A methionine sits in a loop of the target, a LuxR family transcriptional regulator from the Terrabacteria group, with strands and helices forming the rest of the site. The binder is a nanobody of 119 residues.

Target sequence: MKSQMSRINKEHRAELQQAYKELKKRAAVYQIRNTMNGKLFIDSTLNLKTLNGEKFMLNMGTHNNRSLQQEWKEFGEDAFVFEVLEELKKPENEYVDIKDELKKLKDKWLGQVQPYGEKGYN

Starting nanobody: QVQLVESGGGLVQAGGSLRLSCGASGTTFSIDAMGWYRQASGKQRELVASINSKGKTKYADSVKGRFTISRDNAKNTVYLQMNSLKPEDTAVYYCKAVINPSPLIDVYWGQGTQVTVSS

Predicted structure:
Amino acid sequence: MKSQMSRINKEHRAELQQAYKELKKRAAVYQIRNTMNGKLFIDSTLNLKTLNGEKFMLNMGTHNNRSLQQEWKEFGEDAFVFEVLEELKKPENEYVDIKDELKKLKDKWLGQVQPYGEKGYN
Amino acid sequence: QVQLVESGGGLVQAGGSLRLSCGASGTTFSIDAMGWYRQASGKQRELVASINSKGKTKYADSVKGRFTISRDNAKNTVYLQMNSLKPEDTAVYYCKAVINPSPLIDVYWGQGTQVTVSS
């Protein structure tokens, strides 16, 4: 019991330290906007560099969001813009749960924007 | 306060032409896109043409080569030149404006203008 609990605590601390390193790569909530119809897709990332990879997946037809992928094909890449909505604040220490904070930030923006149905792809 | 005013609809014989206009007023925010949708009796509203602030256009397949969308950004006005009209083009045509007071998006619709194409 003690050995298993100590191992779980070490694994949690390691996860927090890794998430702290990822935050230095600019964690953010962002949107993808179709400039032809106003539809929005909101997501988050631990590293804004990953948006280049997301654009590549959309161009290759391999994005997980089916409605966004369909309109990306129909309207073309140049109809869309990627916009940062809010970057996650720098954590005070390495024990802050960055993934949880990012999830809370994404939930705030989803609540304000409501990118569902005719308003978007979420 | 935002108002979209459509004009240019009417009755025309097949093969004829019409030009629709839609002016947006009551906003100082940028307009991302303007466009035309149509709804025939008993059918769902469908996109006819859209144009964004950079001049990119998208047309429904059924109107490509016959219809041309354009916009005058200084007047916040969008136009639809409809040539080679067919009875199947008969519908109420609605103007749409997508206004971006960043990061939120507002969508406005006009009241519609009837286009009737007789055979």
């Amino acid at each position: 019991m003690k050995s298993q609990m100590s191992r779980i605590n070490k694994e949690h601390r390691a996860e927090l330290q890794q998430a702290y390193k990822e935050l230095k790569k600019r964690a953010a909530v962002y949107q993808i906007r179709n400039t032809m119809n106003g539809k929005l897709f909101i997501d988050s990332t631990l590293n804004l560099k990953t948006l280049n990879g997301e654009k590549f997946m959309l161009n290759m037809g391999t994005h997980n969001n089916r409605s966004l992928q369909q309109e990306w094909k129909e309207f073309g890449e140049d109809a869309f813009v990627f916009e940062v909505l809010e970057e996650l604040k720098k954590p005070e220490n390495e024990y802050v749960d960055i993934k949880d904070e990012l999830k809370k930030l994404k939930d705030k923006w989803l609540g304000q924007v409501q990118p569902y149905g005719e308003k978007g792809y979420n | 306060q935002v108002q979209l005013v459509e004009s240019g609809g009417g009755l025309v014989q097949a093969g004829g032409s019409l030009r629709l206009s839609c002016g947006a007023s009551g906003t100082t925010f940028s307009i991302d896109a303007m466009g035309w949708y149509r709804q025939a009796s008993g059918k769902q509203r469908e996109l006819v043409a859209s144009i964004n602030s950079k001049g990119k256009t998208k047309y429904a397949d059924s109107v490509k080569g016959r219809f041309t969308i354009s916009r005058d950004n200084a007047k916040n006005t969008v136009y639809l030149q409809m040539n080679s009209l067919k009875p199947e083009d008969t519908a109420v045509y609605y103007c749409k404006a997508v206004i971006n007071p960043s990061p939120l998006i507002d969508v406005y619709w006009g009241q519609g203008t009837q286009v009737t194409v007789s055979s």

That methionine is the target's M36. Numbering runs sequentially along each chain rather than following an antibody scheme. All structures and outcomes here are computed, and none is confirmed by experiment. Every change is to the binder, and each mutant is built on the current lead, initially the starting nanobody.

## Mutant 1: CDR2 and CDR3

Is K56V + V98I an improvement or a regression for binding?

Prediction: Neither; it performs on par, and the lead stays. V56 gives up lysine's salt bridge to target D78 and hydrogen bond to the target F75 backbone. The larger I98 reaches target G38 as well as N37, and new hydrogen bonds elsewhere may help offset the losses.

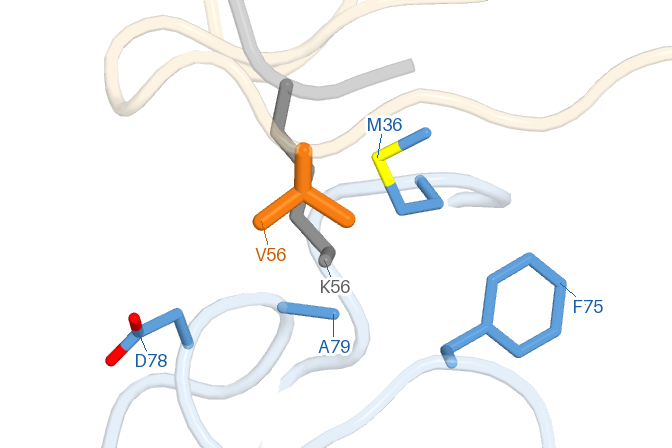
K56V beside target M36, F75, D78 and A79, with the old side chain gray, the new one orange and target residues blue. Throughout, dashed lines are the polar contacts of just the one model drawn; only those that persist from model to model count as bonds in the text.

## Mutant 2: CDR1 and CDR3

Would D32F + I105S hurt the binder's grip?

Prediction: Yes, severely, so it is dropped. F32 touches target R33 but cannot pair with its charge. The small, polar S105 hydrogen-bonds to the target G38 backbone while losing isoleucine's contacts with target R33 and L40. Either loss could matter.

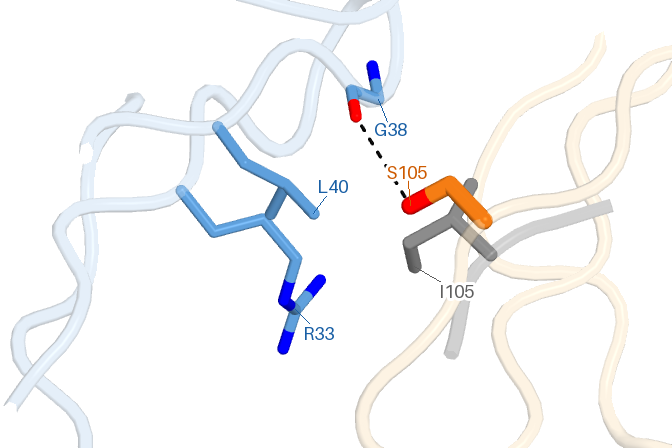
I105S with target R33, G38 and L40.

## Mutant 3: CDR2 and CDR3

True or false: K56I + L104H + I105V changes binding very little.

Prediction: False; binding deteriorates, and the lead stays. I56 loses lysine's polar bonds, H104 settles against target V113, and V105 keeps isoleucine's partners. Mutant 1 tolerates the same loss at 56, so that alone is a doubtful explanation.

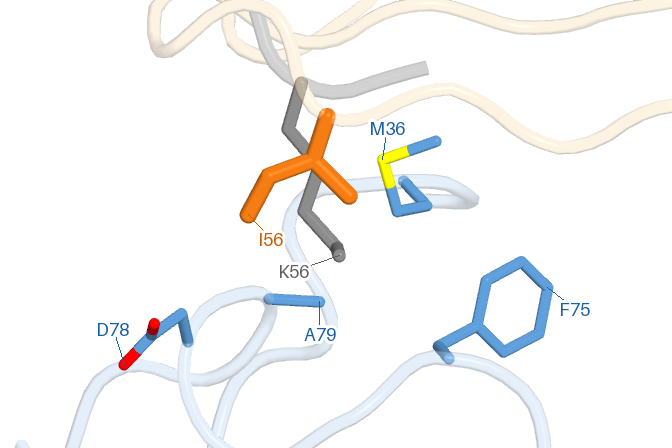
K56I with target M36, F75, D78 and A79.

## Mutant 4: CDR3

Would I99V + S102H raise or lower binding?

Prediction: Neither, most likely, and it is not kept. Position 99 has no stable target contact with either side chain, and H102 only grazes target E83.

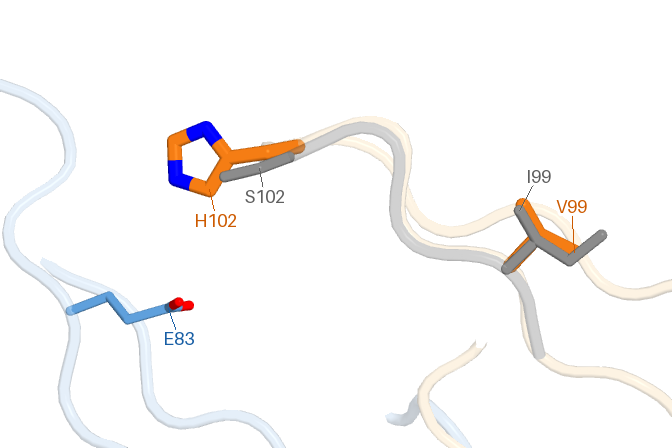
S102H and I99V with target E83.

## Mutant 5: CDR1 and CDR3

Is the interaction likely to be reinforced by D32M + I105Y?

Prediction: No, it is likely badly undermined, and the lead stays. No reliable bound arrangement emerges, so the new contacts are unknown. Methionine cannot form the salt bridge to target R33, and tyrosine may be too bulky beside target G38 and L40.

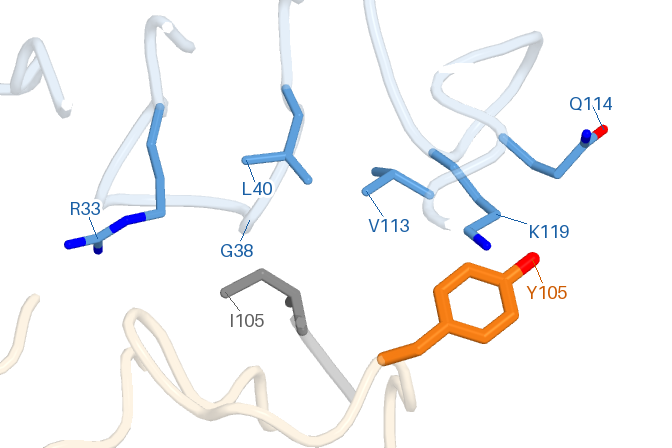
I105Y overlaid on the lead's pose, with target R33, G38, L40, V113, Q114 and K119.

## Mutant 6: CDR1 and CDR2

Is D32V + I51V + T57S a help, a hindrance or neither?

Prediction: A major hindrance, so it is dropped. V32 trades the salt bridge for faint contact with target R33 and T35. Positions 51 and 57 merely brush target M36 before and after, which points to D32V, though their trimming could affect the loop's shape.

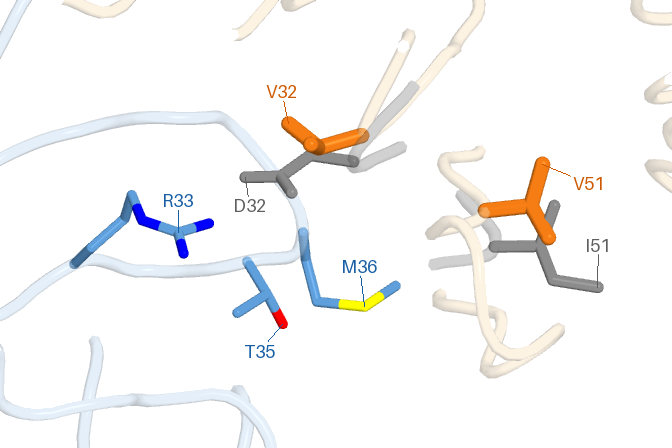
D32V and I51V with target R33, T35 and M36.

## Mutant 7: CDR3

Is P101R + V107I an improvement or a regression?

Prediction: An improvement, and it becomes the current lead. Position 101 makes no lasting target contact either way, and I107 just grazes target N37. The contacts do not explain the gain.

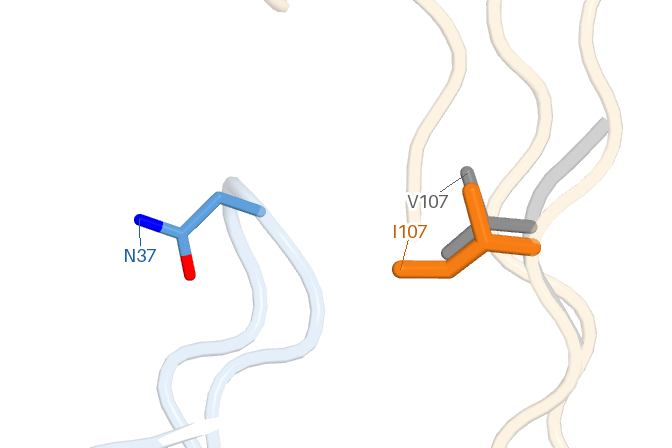
V107I with target N37.

## Mutant 8: CDR2 and CDR3

Would S50M + K56Y + P103S hurt the binder's grip?

Prediction: Yes, greatly, and the lead stays. M50 loses serine's hydrogen bond to the target M36 backbone, and Y56 retains only contact with target D78. S103 gives up proline's fit against target L85 and W109 and its backbone hydrogen bond to target Q31. The blame cannot be divided among them.

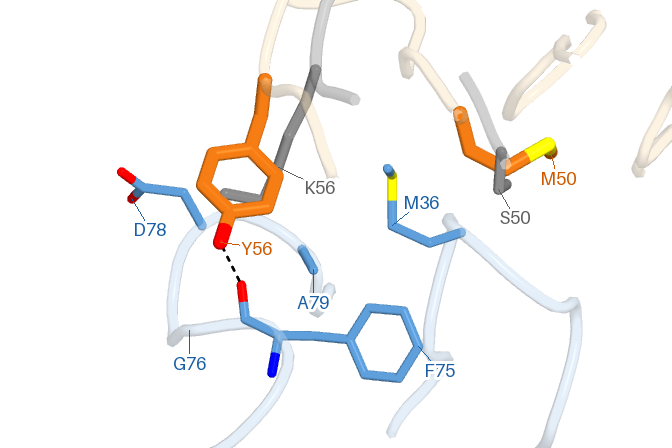
K56Y and S50M with target M36, F75, G76, D78 and A79.

## Mutant 9: CDR2 and CDR3

True or false: N52E + P103V + I105L changes binding very little.

Prediction: False; binding deteriorates sharply, and the mutant is dropped. Its placement is too uncertain to read contacts. The changes put a charge where N52 hydrogen-bonds to target T35, remove the rigid proline beside target W109, and reshape the side chain against target L40.

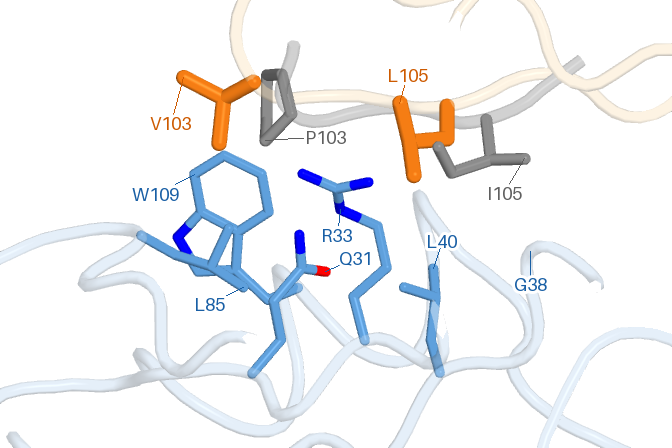
P103V and I105L with target Q31, R33, G38, L40, L85 and W109.

## Mutant 10: CDR3

Would V98N + L104I raise or lower binding?

Prediction: Lower it, most likely, so the lead stays. N98 swaps valine's packing against target N37 for a hydrogen bond to its backbone, while I104 still meets target V113. The new bond may not repay the cost of shielding a polar group from water.

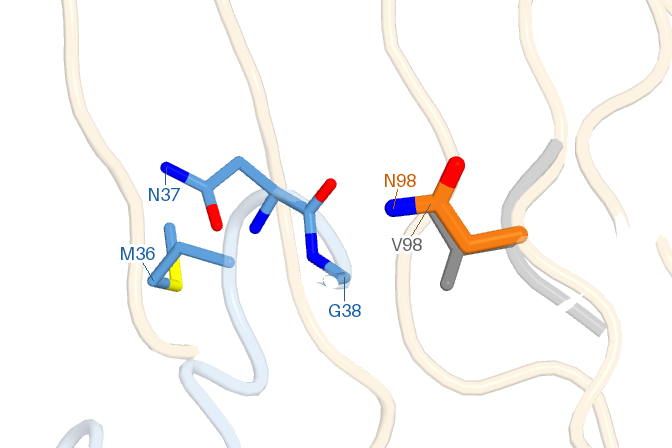
V98N with target M36, N37 and G38.

## Mutant 11: CDR1 and CDR3

Is the interaction likely to be reinforced by A33M + V98R + L104I?

Prediction: No, it is likely greatly weakened, and the mutant is dropped. No dependable complex is modelled. Small binder residues A33 and V98 lie against target M36 and N37, so long replacements may crowd that loop.

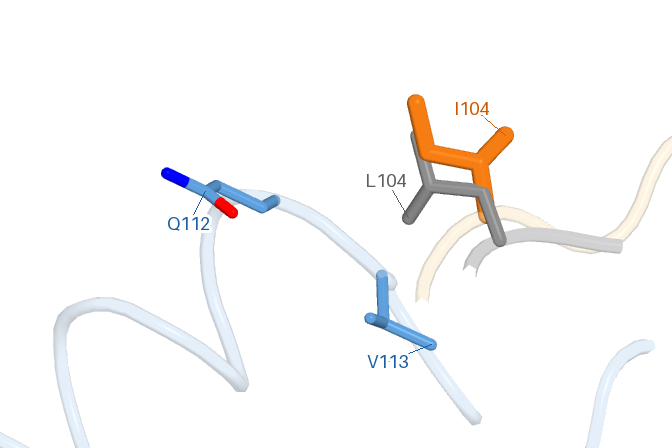
L104I overlaid on the lead's pose, with target Q112 and V113.

## Mutant 12: CDR3

Is S102F + I105V a help, a hindrance or neither?

Prediction: A help, and it becomes the current lead. Where serine has no stable contact, F102 lays its ring against target E83 and L85. V105 keeps target R33, G38 and L40, so the added aromatic contact is the likelier source of the gain.

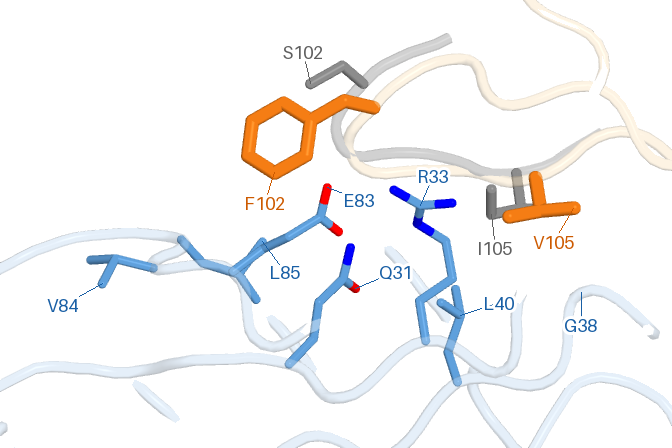
I105V and S102F with target Q31, R33, G38, L40, E83, V84 and L85.

## Mutant 13: CDR2 and CDR3

Is N52M + V98Q an improvement or a regression?

Prediction: A regression, and the lead stays. M52 touches target T35 and M36 but loses the hydrogen bond to T35. Q98 bonds to the target backbone at T35 and G38, yet binder D32 and A33 lose their contacts, suggesting a disturbed fit around this loop.

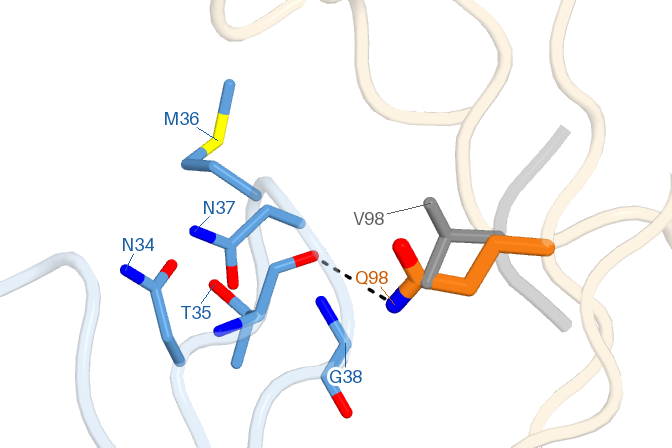
V98Q with target N34, T35, M36, N37 and G38.

## Mutant 14: CDR2 and CDR3

Would N52L + I107F hurt the binder's grip?

Prediction: No, binding should hold steady, and the lead stays. L52 loses the hydrogen bond to target T35, and D32 its salt bridge. F107 newly reaches target G38 and K119, perhaps compensating.

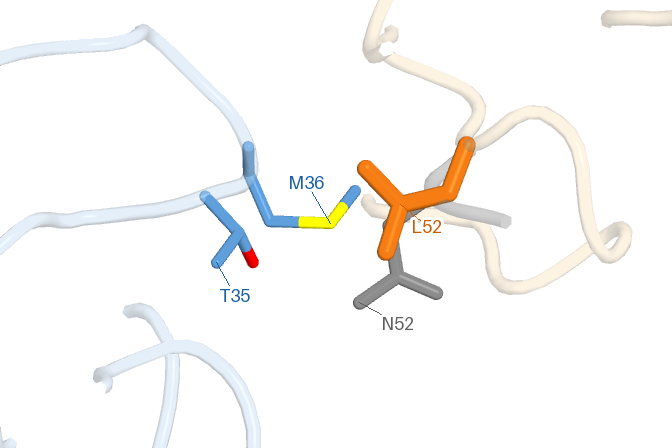
N52L with target T35 and M36.

## Mutant 15: CDR2 and CDR3

True or false: S53I + N100V + L104Y changes binding very little.

Prediction: False; binding improves, making this the current lead. The larger Y104 spans target Q112 and V113, where leucine meets only V113. V100 keeps contact with target R33, and I53 makes no steady contact. Broader packing may explain the gain, which comes despite losing D32's salt bridge.

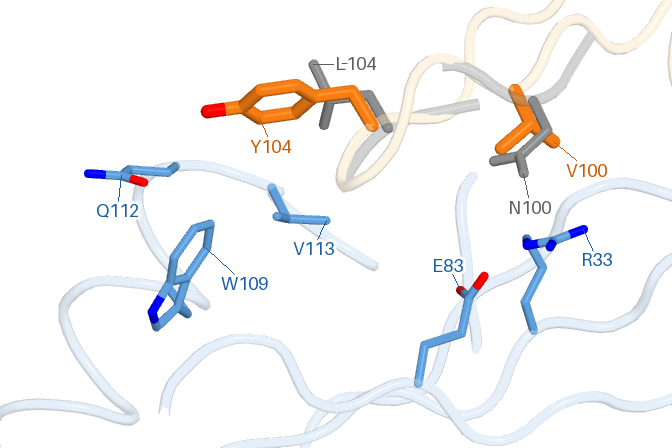
L104Y and N100V with target R33, E83, W109, Q112 and V113.

## Mutant 16: CDR2 and CDR3

Would K58R + Y104F raise or lower binding?

Prediction: Neither, most likely, and it is not kept. R58 reproduces lysine's contacts with target E74 and F75, including the hydrogen bond to the E74 backbone. F104 still covers target Q112 and V113, suggesting the hydroxyl is dispensable.

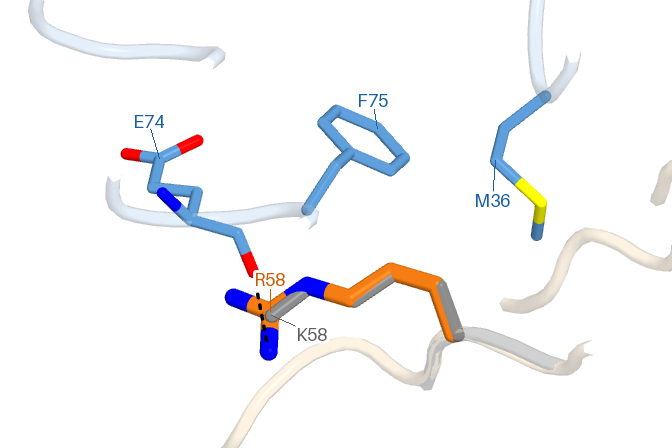
K58R with target M36, E74 and F75.

## Mutant 17: CDR2 and CDR3

Is the interaction likely to be reinforced by N52L + F102H + Y104F?

Prediction: No, it is likely heavily undermined, and the lead stays. The more polar H102 keeps target E83 but loses L85. L52 lacks the hydrogen bond to target T35, and binder K56 loses its polar bonds. N52L and Y104F each appear in neutral mutants, making F102H the main suspect, though the combination may matter.

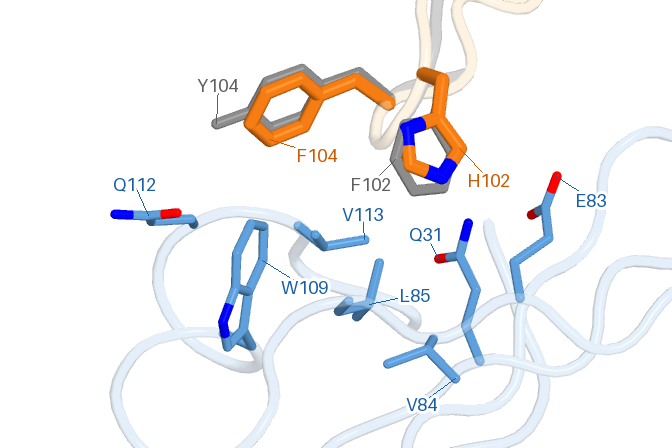
F102H and Y104F with target Q31, E83, V84, L85, W109, Q112 and V113.

## What does this target want from a binder?

The best design is mutant 15, carrying S53I + N100V + P101R + S102F + L104Y + I105V + V107I. It has a confidently modelled interface and is predicted to bind far better than the start.

Final nanobody: QVQLVESGGGLVQAGGSLRLSCGASGTTFSIDAMGWYRQASGKQRELVASINIKGKTKYADSVKGRFTISRDNAKNTVYLQMNSLKPEDTAVYYCKAVIVRFPYVDIYWGQGTQVTVSS

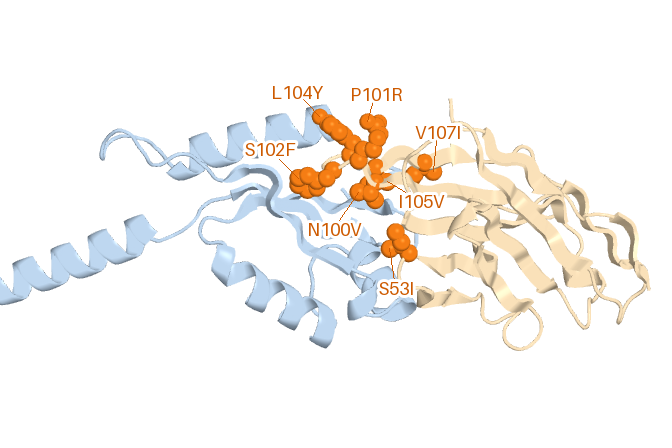
The final complex, with the target pale blue, the binder pale orange and side chains that differ from the start as orange spheres.

The predictions favor a largely hydrophobic CDR3: phenylalanine at 102 against target E83 and L85, proline at 103 against target W109, an aromatic ring at 104 over target Q112 and V113, and valine or isoleucine at 105 against target G38 and L40, and at 98 beside target N37.

Around target M36, they favor keeping the binder's small A33 and hydrogen-bonding S50 and N52, with K56 pairing with target D78 and lysine or arginine at 58 by target E74 and F75.

They disfavor polar residues at 98, serine or tyrosine at 105, and hydrophobic replacements for D32, even though its salt bridge is absent from the final model. Every mutant combines changes, so these preferences remain inferences.